# Fitting a helical minibinder to a polyketide cyclase/dehydrase

How does a small helical protein grip a surface that is part oily side chains, part glycine and proline, and part positive charge? Nonpolar groups need covering, exposed backbone needs close partners, and charges need water or a countercharge. This site, on a polyketide cyclase/dehydrase from Intrasporangium, poses all three problems. Every structure here is computed, and the changes in binding come from a model's assessment of those predicted interfaces, with nothing measured.

Target: MPAVERSVVIARPVDEVFAFLADPTNGLAWRSSLAEISADGPLAVGTVFRQRVSGPGGGTVPADIRVTELVPGRRVAFVGVAGPLRPDVAYDFEPVEGGTRVTMSISAPLTGVKKLFLGPIVQKSMGAEVAGLDTAKRLLESRTLEA

Starting binder: SSEEDEEEVRRFGEERGEDFRDIAEYILDLAESGGDPEVVRKLLELFVKAYRAFLREYRRMLREFRRR

Folding the sequences together gives this model.
């Protein structure tokens, strides 16, 4: 089963980091694979975010997610509800010396022919997704330079 | 029983068929959203090869089951 996890420390308070990363619509600013996103409602357990993500050759595929867990300042989790892949995605937030530690976890339950055909594509895509945390870190750490 | 075993093989075939349908929809989504035609064509070629291999194996499983 393809799975990846990555942690970074962002030099910002946990409430600021959580507010930015827990809202999937902010992903347009830091996720290179995200082509489109919209929300069915405010961020809450059960809310669906309709999104399309990049695939091979520059096309896009549906990758809608539903919020399954929301613990302010600590955790947000999602499950895929559209498209051929139904990943579990989670962000965990912890105040630490120097800022906030964010851990992004993705797993995709693949079985049968989907595993053989899509597995390598999925593994590469999940690696790219968690690597995007470095972009989010740079964005968040630069936001107050104007002050 | 052999009836239960035959049903299990058929259910296996049906579940794999659904996987191939989902993969085909993935490829179609790429094509309809402006994916590079050469990339789409290569994915379709791989799909057809995988599907033919599946069909050969599924038919073999059914024949061996019937022979017992």
């Amino acid at each position: 089963m393809p799975a990846v996890e990555r942690s970074v420390v962002i030099a910002r308070p946990v409430d600021e980091v959580f507010a930015f990363l827990a809202d999937p619509t902010n992903g347009l600013a830091w996720r290179s694979s995200l082509a489109e996103i919209s929300a069915d409602g405010p961020l809450a357990v059960g809310t669906v975010f309709r999104q399309r993500v990049s695939g091979p050759g520059g096309g896009t595929v549906p990758a809608d997610i539903r919020v399954t867990e929301l613990v302010p300042g600590r955790r947000v989790a999602f499950v895929g509800v559209a498209g051929p892949l139904r990943p579990d995605v989670a962000y965990d937030f912890e105040p630490v010396e120097g800022g906030t530690r964010v851990t992004m976890s993705i797993s995709a339950p693949l079985t049968g022919v989907k595993k053989l055909f899509l597995g390598p594509i999925v593994q590469k895509s999940m690696g790219a997704e968690v690597a995007g945390l470095d972009t989010a870190k740079r964005l968040l750490e630069s936001r107050t330079l104007e002050a | 029983s052999s009836e239960e075993d035959e049903e299990e093989v058929r259910r296996f075939g049906e579940e794999r068929g659904e996987d191939f349908r989902d993969i085909a929809e993935y490829i179609l989504d790429l094509a309809e959203s402006g994916g590079d035609p050469e990339v789409v064509r290569k994915l379709l070629e791989l799909f057809v090869k995988a599907y033919r291999a599946f069909l050969r194996e599924y038919r073999r499983m059914l024949r061996e089951f019937r022979r017992r």

The binder is two helices joined by a loop. Its first helix runs from the target's helical patch (V113, K114, F117, L118), past target P84, to a glycine-rich stretch spanning G55 to P62. The loop meets that stretch, and the second helix returns over target F117. Each design modifies the best so far, called the incumbent. Substitutions always refer to the binder.

## The loop and its flanking helices

We begin with L43->I, at a second-helix leucine that rests on target F117. With it in the sequence, predicted affinity is about unchanged. I43 keeps F117 and adds target P56, while binder D19 loses its hydrogen bond to the target's V113 backbone. Either isomer seems to serve, and the starting design remains the incumbent.

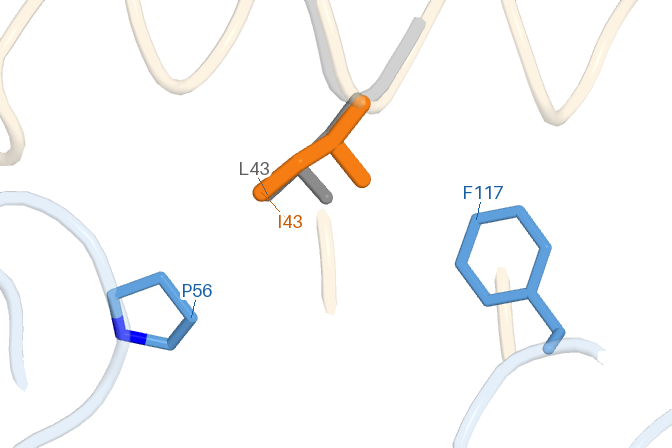
L43->I beside P56 and F117, with the old side chain gray, the new one orange and target residues blue. Throughout, dashed lines are the polar contacts of just the one model drawn; the description keeps to bonds found in a majority of the models.

The next design combines D19->Y, F20->W, D36->H and V39->H. Binder D19 and F20 lie against target V113 and K114, D36 makes a backbone hydrogen bond with target G57, and V39 covers target P56 and G57. Predicted affinity falls steeply. No reliable pose emerges; larger rings may crowd both ends of the site, but no one substitution can be blamed.

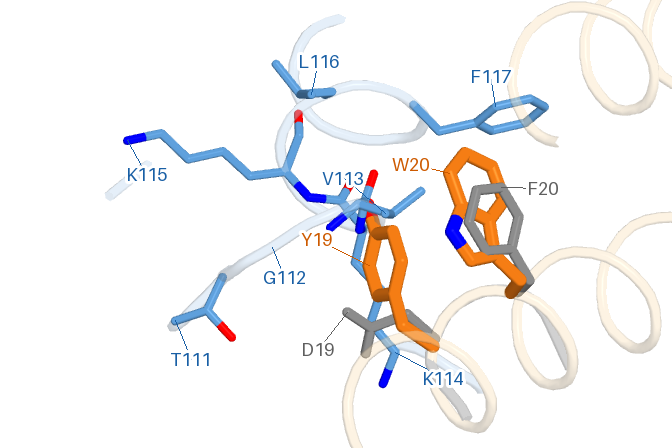
D19->Y and F20->W overlaid on the incumbent's pose, near target T111 to F117.

G35->A adds a methyl group to a loop glycine that only grazes target G57, G58 and G59. It is expected to strengthen the complex. A35 settles against G57, probably filling a small gap beside a residue with no side chain. The substitution stands alone, so it earns the credit, and this design becomes the incumbent.

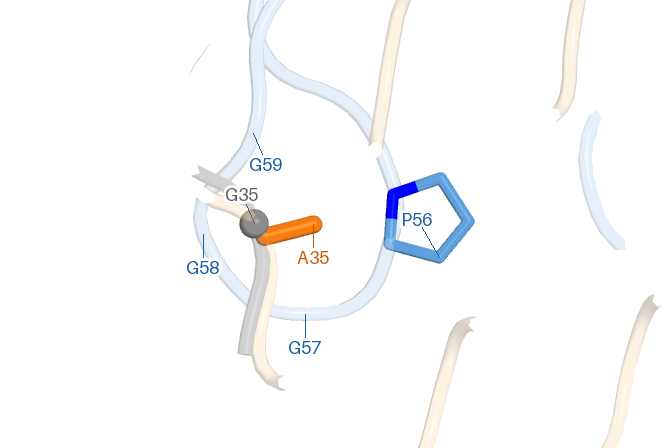
G35->A beside target P56, G57, G58 and G59.

Now take D22->E, I23->R, D29->T and S33->Q along the first helix. D22 forms a salt bridge with target K114, I23 contacts target V113, K114 and F117, D29 touches target P62, and S33 hydrogen-bonds to the target's T60 backbone. Modelled binding strength shrinks sharply, and the pose is uncertain. Arginine at 23 is a natural suspect, since it brings positive charge to nonpolar groups and a lysine.

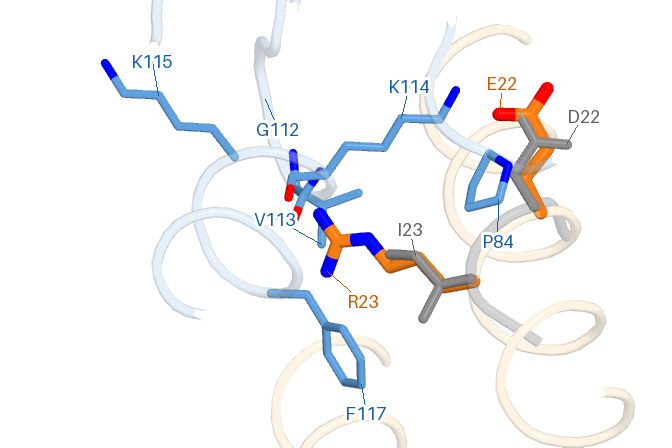
I23->R and D22->E overlaid on the incumbent's pose, near target P84, V113, K114 and F117.

A35->L, D36->R, L46->Y and A50->V alter the loop and second helix. A35 and D36 sit on target G57, L46 sits on target F117, and A50 has no steady partner. Once these are in, predicted affinity is much lower. L35 and Y46 keep their partners, V50 reaches target L116, and binder S33 gains target G59. However, R36 loses the G57 hydrogen bond and binder V39 leaves P56 and G57, suggesting that the loop no longer seats properly.

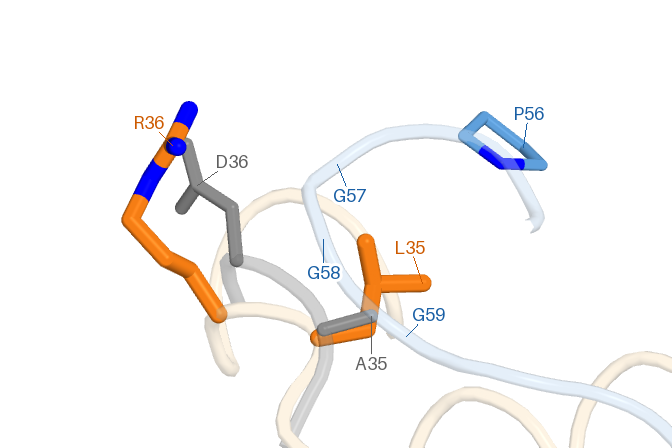
A35->L and D36->R beside target P56 to G59.

## The first helix and its partners

D22->E, now alone, lengthens the acid that pairs with target K114. Predicted affinity stays about level with the incumbent, which is retained. E22 preserves the salt bridge and touches target P84. Either acid apparently works, so this substitution alone is unlikely to explain the earlier collapse.

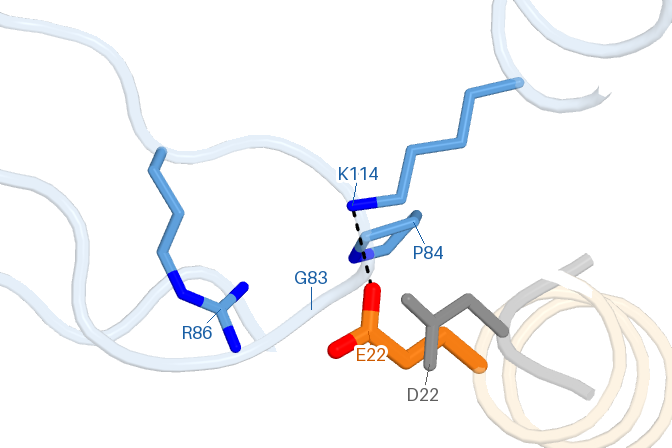
D22->E among target G83, P84, R86 and K114.

I23->R, L30->K and V39->E put charges at three nonpolar contacts: I23 on the target's helical patch, L30 on target G55, P56, G59 and V61, and V39 on target P56 and G57. They are expected to weaken the complex greatly. The model cannot place the binder with confidence, plausibly because burying these charges strips away their water with little in return.

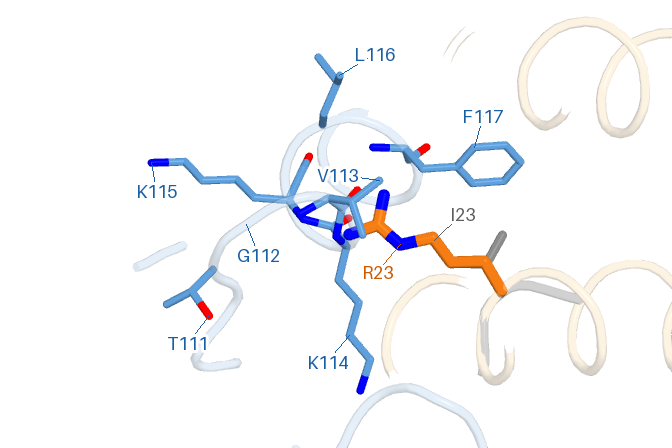
I23->R overlaid on the incumbent's pose, near target T111 to F117.

Consider D19->N, F20->L, Y26->F and A50->K. D19 touches target K114, F20 touches target V113, A50 is free, and Y26 spans target P56, V61, P84, L118 and I121. Predicted binding strength shrinks, and the binder adopts a different pose. F26 contacts target P84, K114 and L118, away from P56 and V61. N19 meets V113, L20 has no steady contact, and K50 meets target F117. The shift makes individual effects hard to separate.

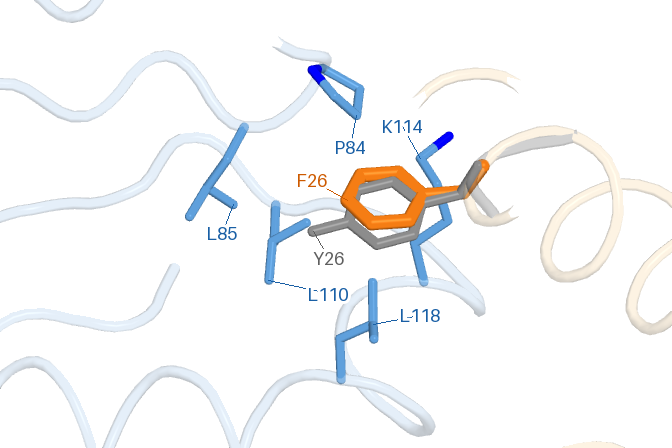
Y26->F, with the old binder overlaid on the new pose, near target P84, L85, L110, K114 and L118.

I23->E, Y26->W and A35->Y change the isoleucine on the target's helical patch, the central tyrosine and the alanine on target G57. With all three, computed affinity is far lower. There is no dependable pose to inspect. A buried acid at 23 or either larger ring could be responsible.

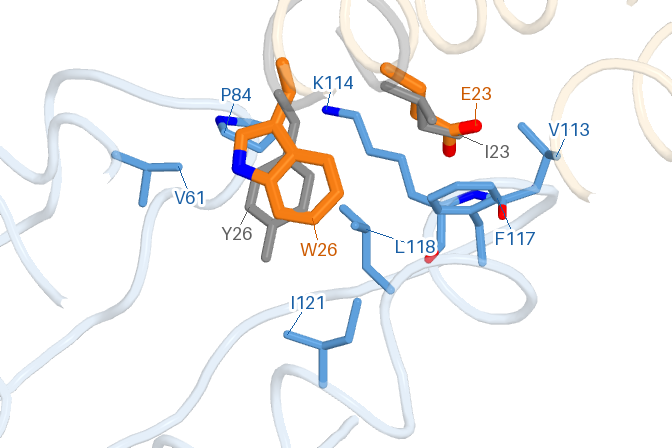
Y26->W and I23->E overlaid on the incumbent's pose, near target V61, P84, V113, F117 and L118.

In D22->R, Y26->F, D29->S and L30->W, the residues replaced are the partner of target K114, the central ring, the contact with target P62 and the leucine over target G55 and P56. Predicted affinity falls a long way, with no convincing pose. Arginine may repel K114, and tryptophan may be too bulky against the glycine-rich stretch.

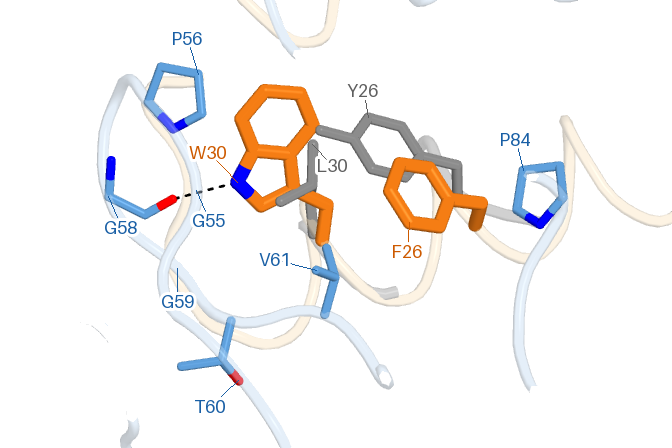
L30->W and Y26->F near target G55, P56, G59, V61 and P84.

## The edges of the site and the central ring

D29->Q, D36->E and L46->E act at contacts with target P62, G57 and F117, respectively. They are expected to leave the complex about as stable, so the incumbent stays. Q29 hydrogen-bonds to target R52 and contacts V61 and P62, while E46 still touches F117. E36 keeps the G57 hydrogen bond, which uses backbone atoms. A new hydrogen bond need not bring a net gain, perhaps because exposed groups already bond to water.

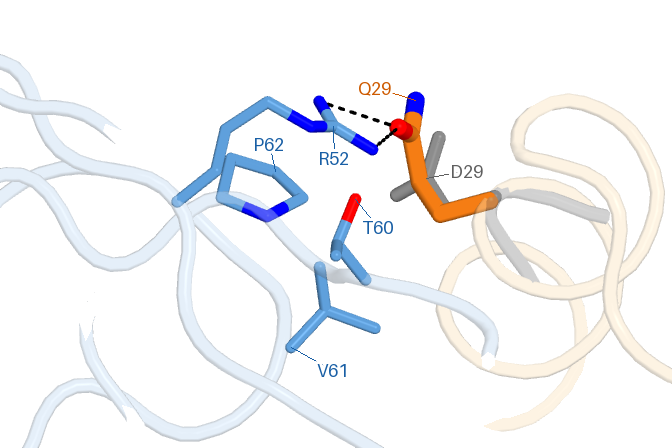
D29->Q beside target R52, T60, V61 and P62.

Next come F20->W, Y26->R, D29->N and L43->Y. F20 covers target V113, Y26 fills the center, D29 touches target P62 and L43 touches target F117. Modelled binding strength drops severely, and no pose is trustworthy. Replacing the central ring with a charge probably costs packing, though the enlarged residues at 20 and 43 may contribute.

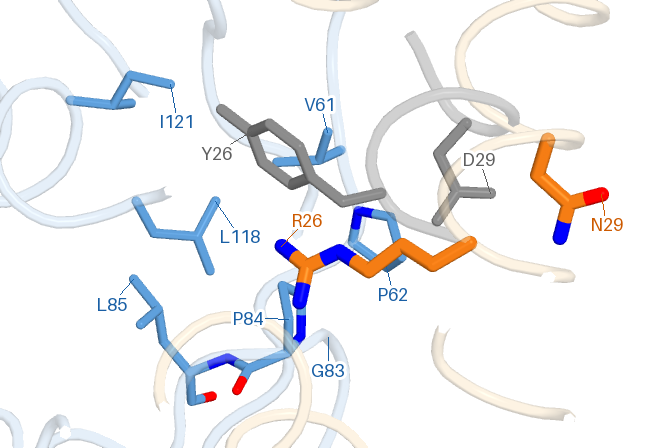
Y26->R and D29->N overlaid on the incumbent's pose, near target V61, P62, P84, L118 and I121.

F20->Y, I23->L, V39->D and L46->V alter three residues on the target's helical patch and the valine over target P56 and G57. Once they are in, predicted affinity is lower. Y20, L23 and V46 retain their partners, and L23 adds target L118. D39 keeps only G57, so losing nonpolar cover on P56 is one plausible cost.

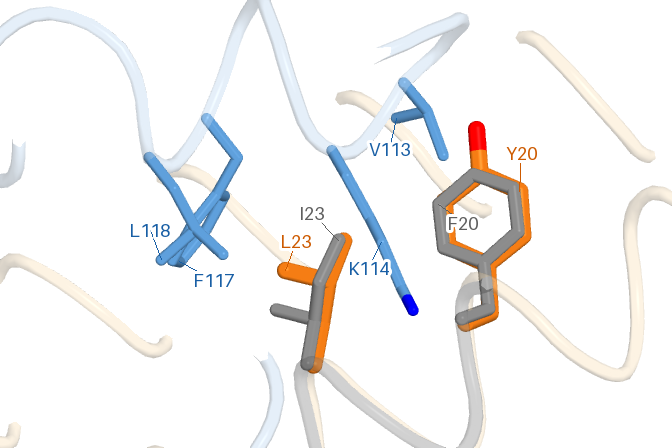
I23->L and F20->Y beside target V113, K114, F117 and L118.

Another design joins I23->P, D29->S, A35->L and F47->Y. I23 rests on the target's helical patch, D29 on target P62 and A35 on target G57, while F47 just brushes target F117. Predicted affinity falls markedly, and the binder's placement is unresolved. Proline lacks the backbone NH that a helix needs, so it may distort the main binding helix.

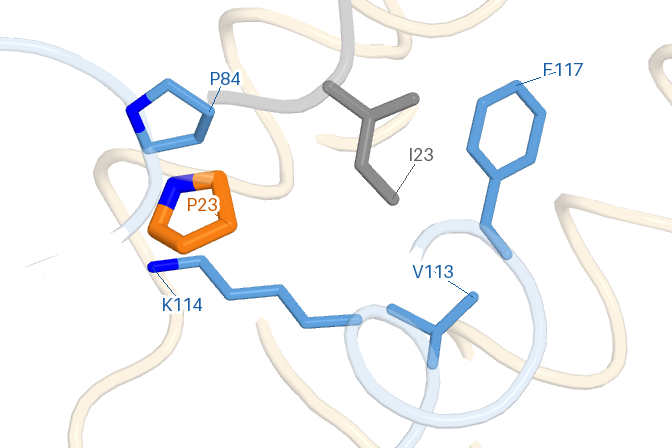
I23->P overlaid on the incumbent's pose, near target P84, V113, K114 and F117.

R16->E, G17->F, Y26->W and D36->N change two residues without steady contacts, the central tyrosine and the backbone partner of target G57. The set is expected to strengthen the complex and becomes the incumbent. W26 spans target P56, V61, P84, F117 and L118, trading I121 for F117. N36 keeps the hydrogen bond, E16 skims target G112 and V113, and F17 makes no steady contact. Binder D19 gains a salt bridge with target K114. The broader ring and more negative charge near K114 may both help. Tryptophan can evidently fit at 26, which casts suspicion on its earlier companions, E23 and Y35.

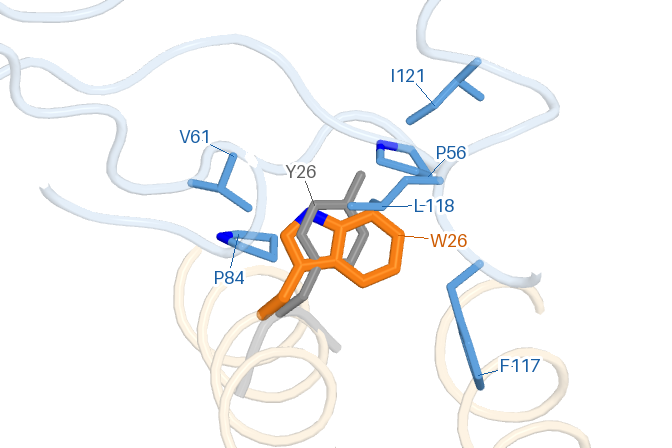
Y26->W among target P56, V61, P84, F117, L118 and I121.

## Around the target's V113 and F117

D19->A, D22->E, L46->E and A50->L follow. Both aspartates pair with target K114, L46 contacts target L116 and F117, and A50 only grazes those two. Predicted binding strength grows, and all four are carried forward. A19 touches K114 without a salt bridge, E22 bridges both K114 and target R86, E46 keeps F117, and L50 covers target V113 and F117. Binder E16 now hydrogen-bonds to the V113 backbone. Since D22->E and L46->E each appeared in level designs, L50's packing is an attractive explanation, though the background has changed too.

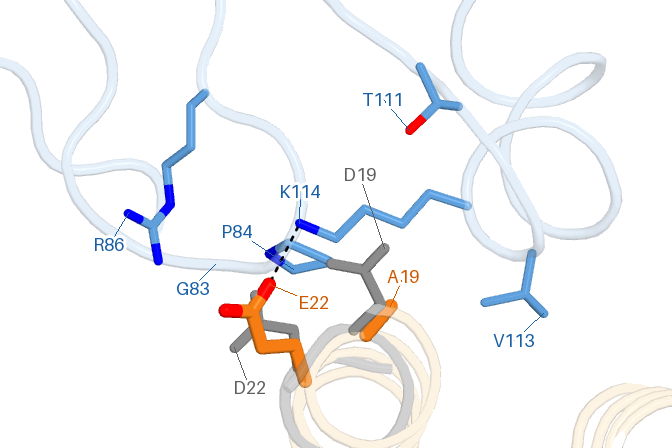
D22->E and D19->A near target P84, R86, V113 and K114.

E16->Q, A19->Q and F20->Q replace contacts with target G112, V113 and K114. With three glutamines there, predicted affinity is lower. Q16 keeps the backbone hydrogen bond, Q19 adds bonds to the V113 and K114 backbone, and Q20 touches V113. These bonds apparently fail to repay the loss of a charge and of nonpolar cover.

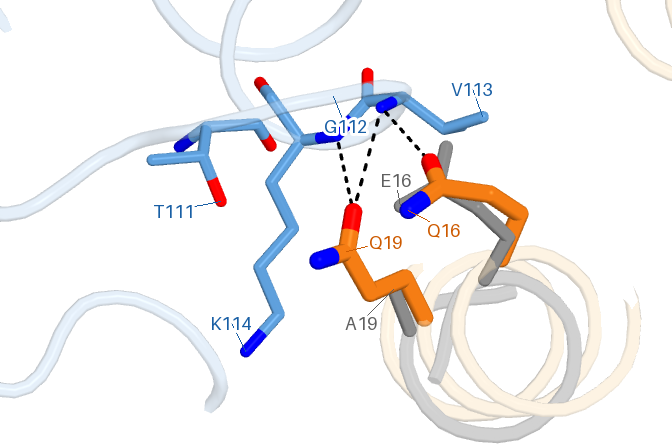
A19->Q and E16->Q beside target T111 to K114.

F20->L, V40->I and F65->A change one residue on target V113 and two with no steady contact. Predicted affinity rises, giving a new incumbent. L20 stays on V113, binder F54 joins it, and binder F47 regains target F117. I40 and A65 remain off the interface. The smaller leucine may let the second helix close in, but indirect effects of the other two cannot be excluded.

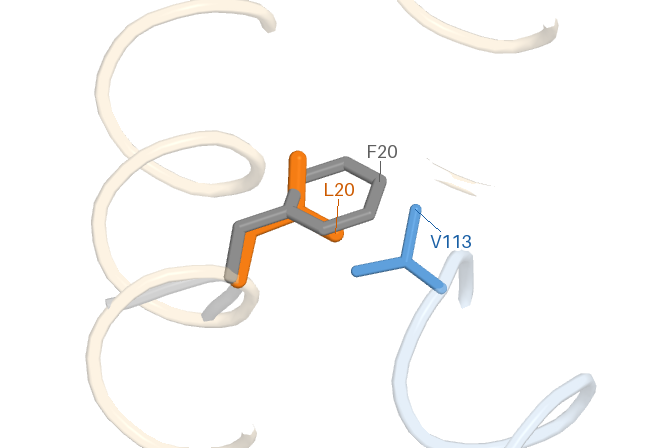
F20->L beside target V113.

Now consider E16->K, E46->L, L50->Q and F54->L. E16 bonds to the target's V113 backbone, E46 grazes target F117, L50 covers target V113, L116 and F117, and F54 touches V113. The set is expected to weaken the complex and is not kept. K16 and L54 lose steady contact, L46 meets F117, and Q50 holds the same partners with a polar group. Binder I23 also leaves V113, and L43 leaves F117. Poorer cover of this patch likely matters.

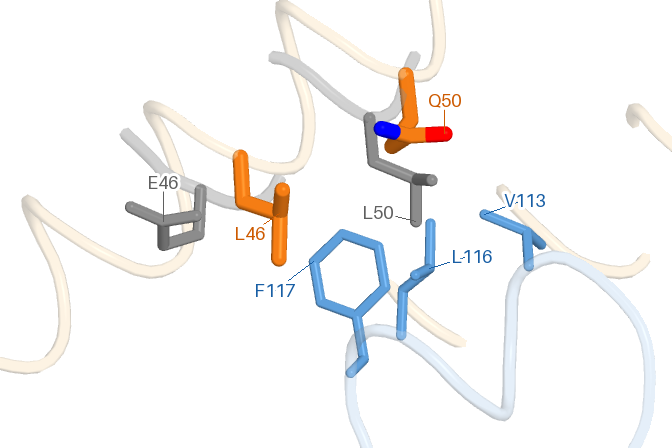
L50->Q and E46->L beside target V113, L116 and F117.

## What the target asks of a binder

The best design is the incumbent that adds F20->L, V40->I and F65->A to the earlier accepted substitutions. It is predicted to bind far better than the start, with a confidently modelled interface.

Final binder: SSEEDEEEVRRFGEEEFEALREIAEWILDLAESGANPEVIRKLLEEFVKLYRAFLREYRRMLREARRR

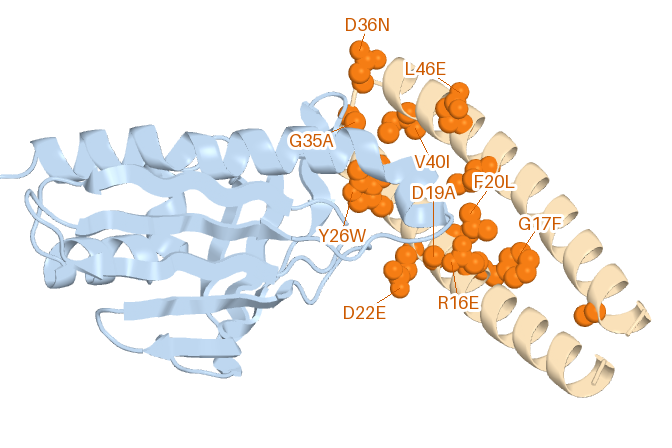
The final complex, with the target pale blue, the binder pale orange and side chains that differ from the start as orange spheres.

The predictions favor nonpolar cover over target V113 and F117, supplied by binder L20, I23, I27, L43, F47, L50 and F54. At the center they favor a large aromatic, W26, reaching from target P56 and V61 to F117 and L118. Against the glycine-rich stretch they favor modest side chains: L30, V39 and A35, the only gain shown in isolation.

Polar contacts are favored around this core: an acid at binder 22 for target K114 and R86, E16 at the target's V113 backbone, S33 at its T60 backbone, and binder 36's backbone at G57. Positions 29 and 46 appear more tolerant.

The predictions disfavor charge at binder 23, 26, 30 and 39, proline within the first helix, and bulky residues at 35. Those warnings come from combined substitutions, so each remains an inference.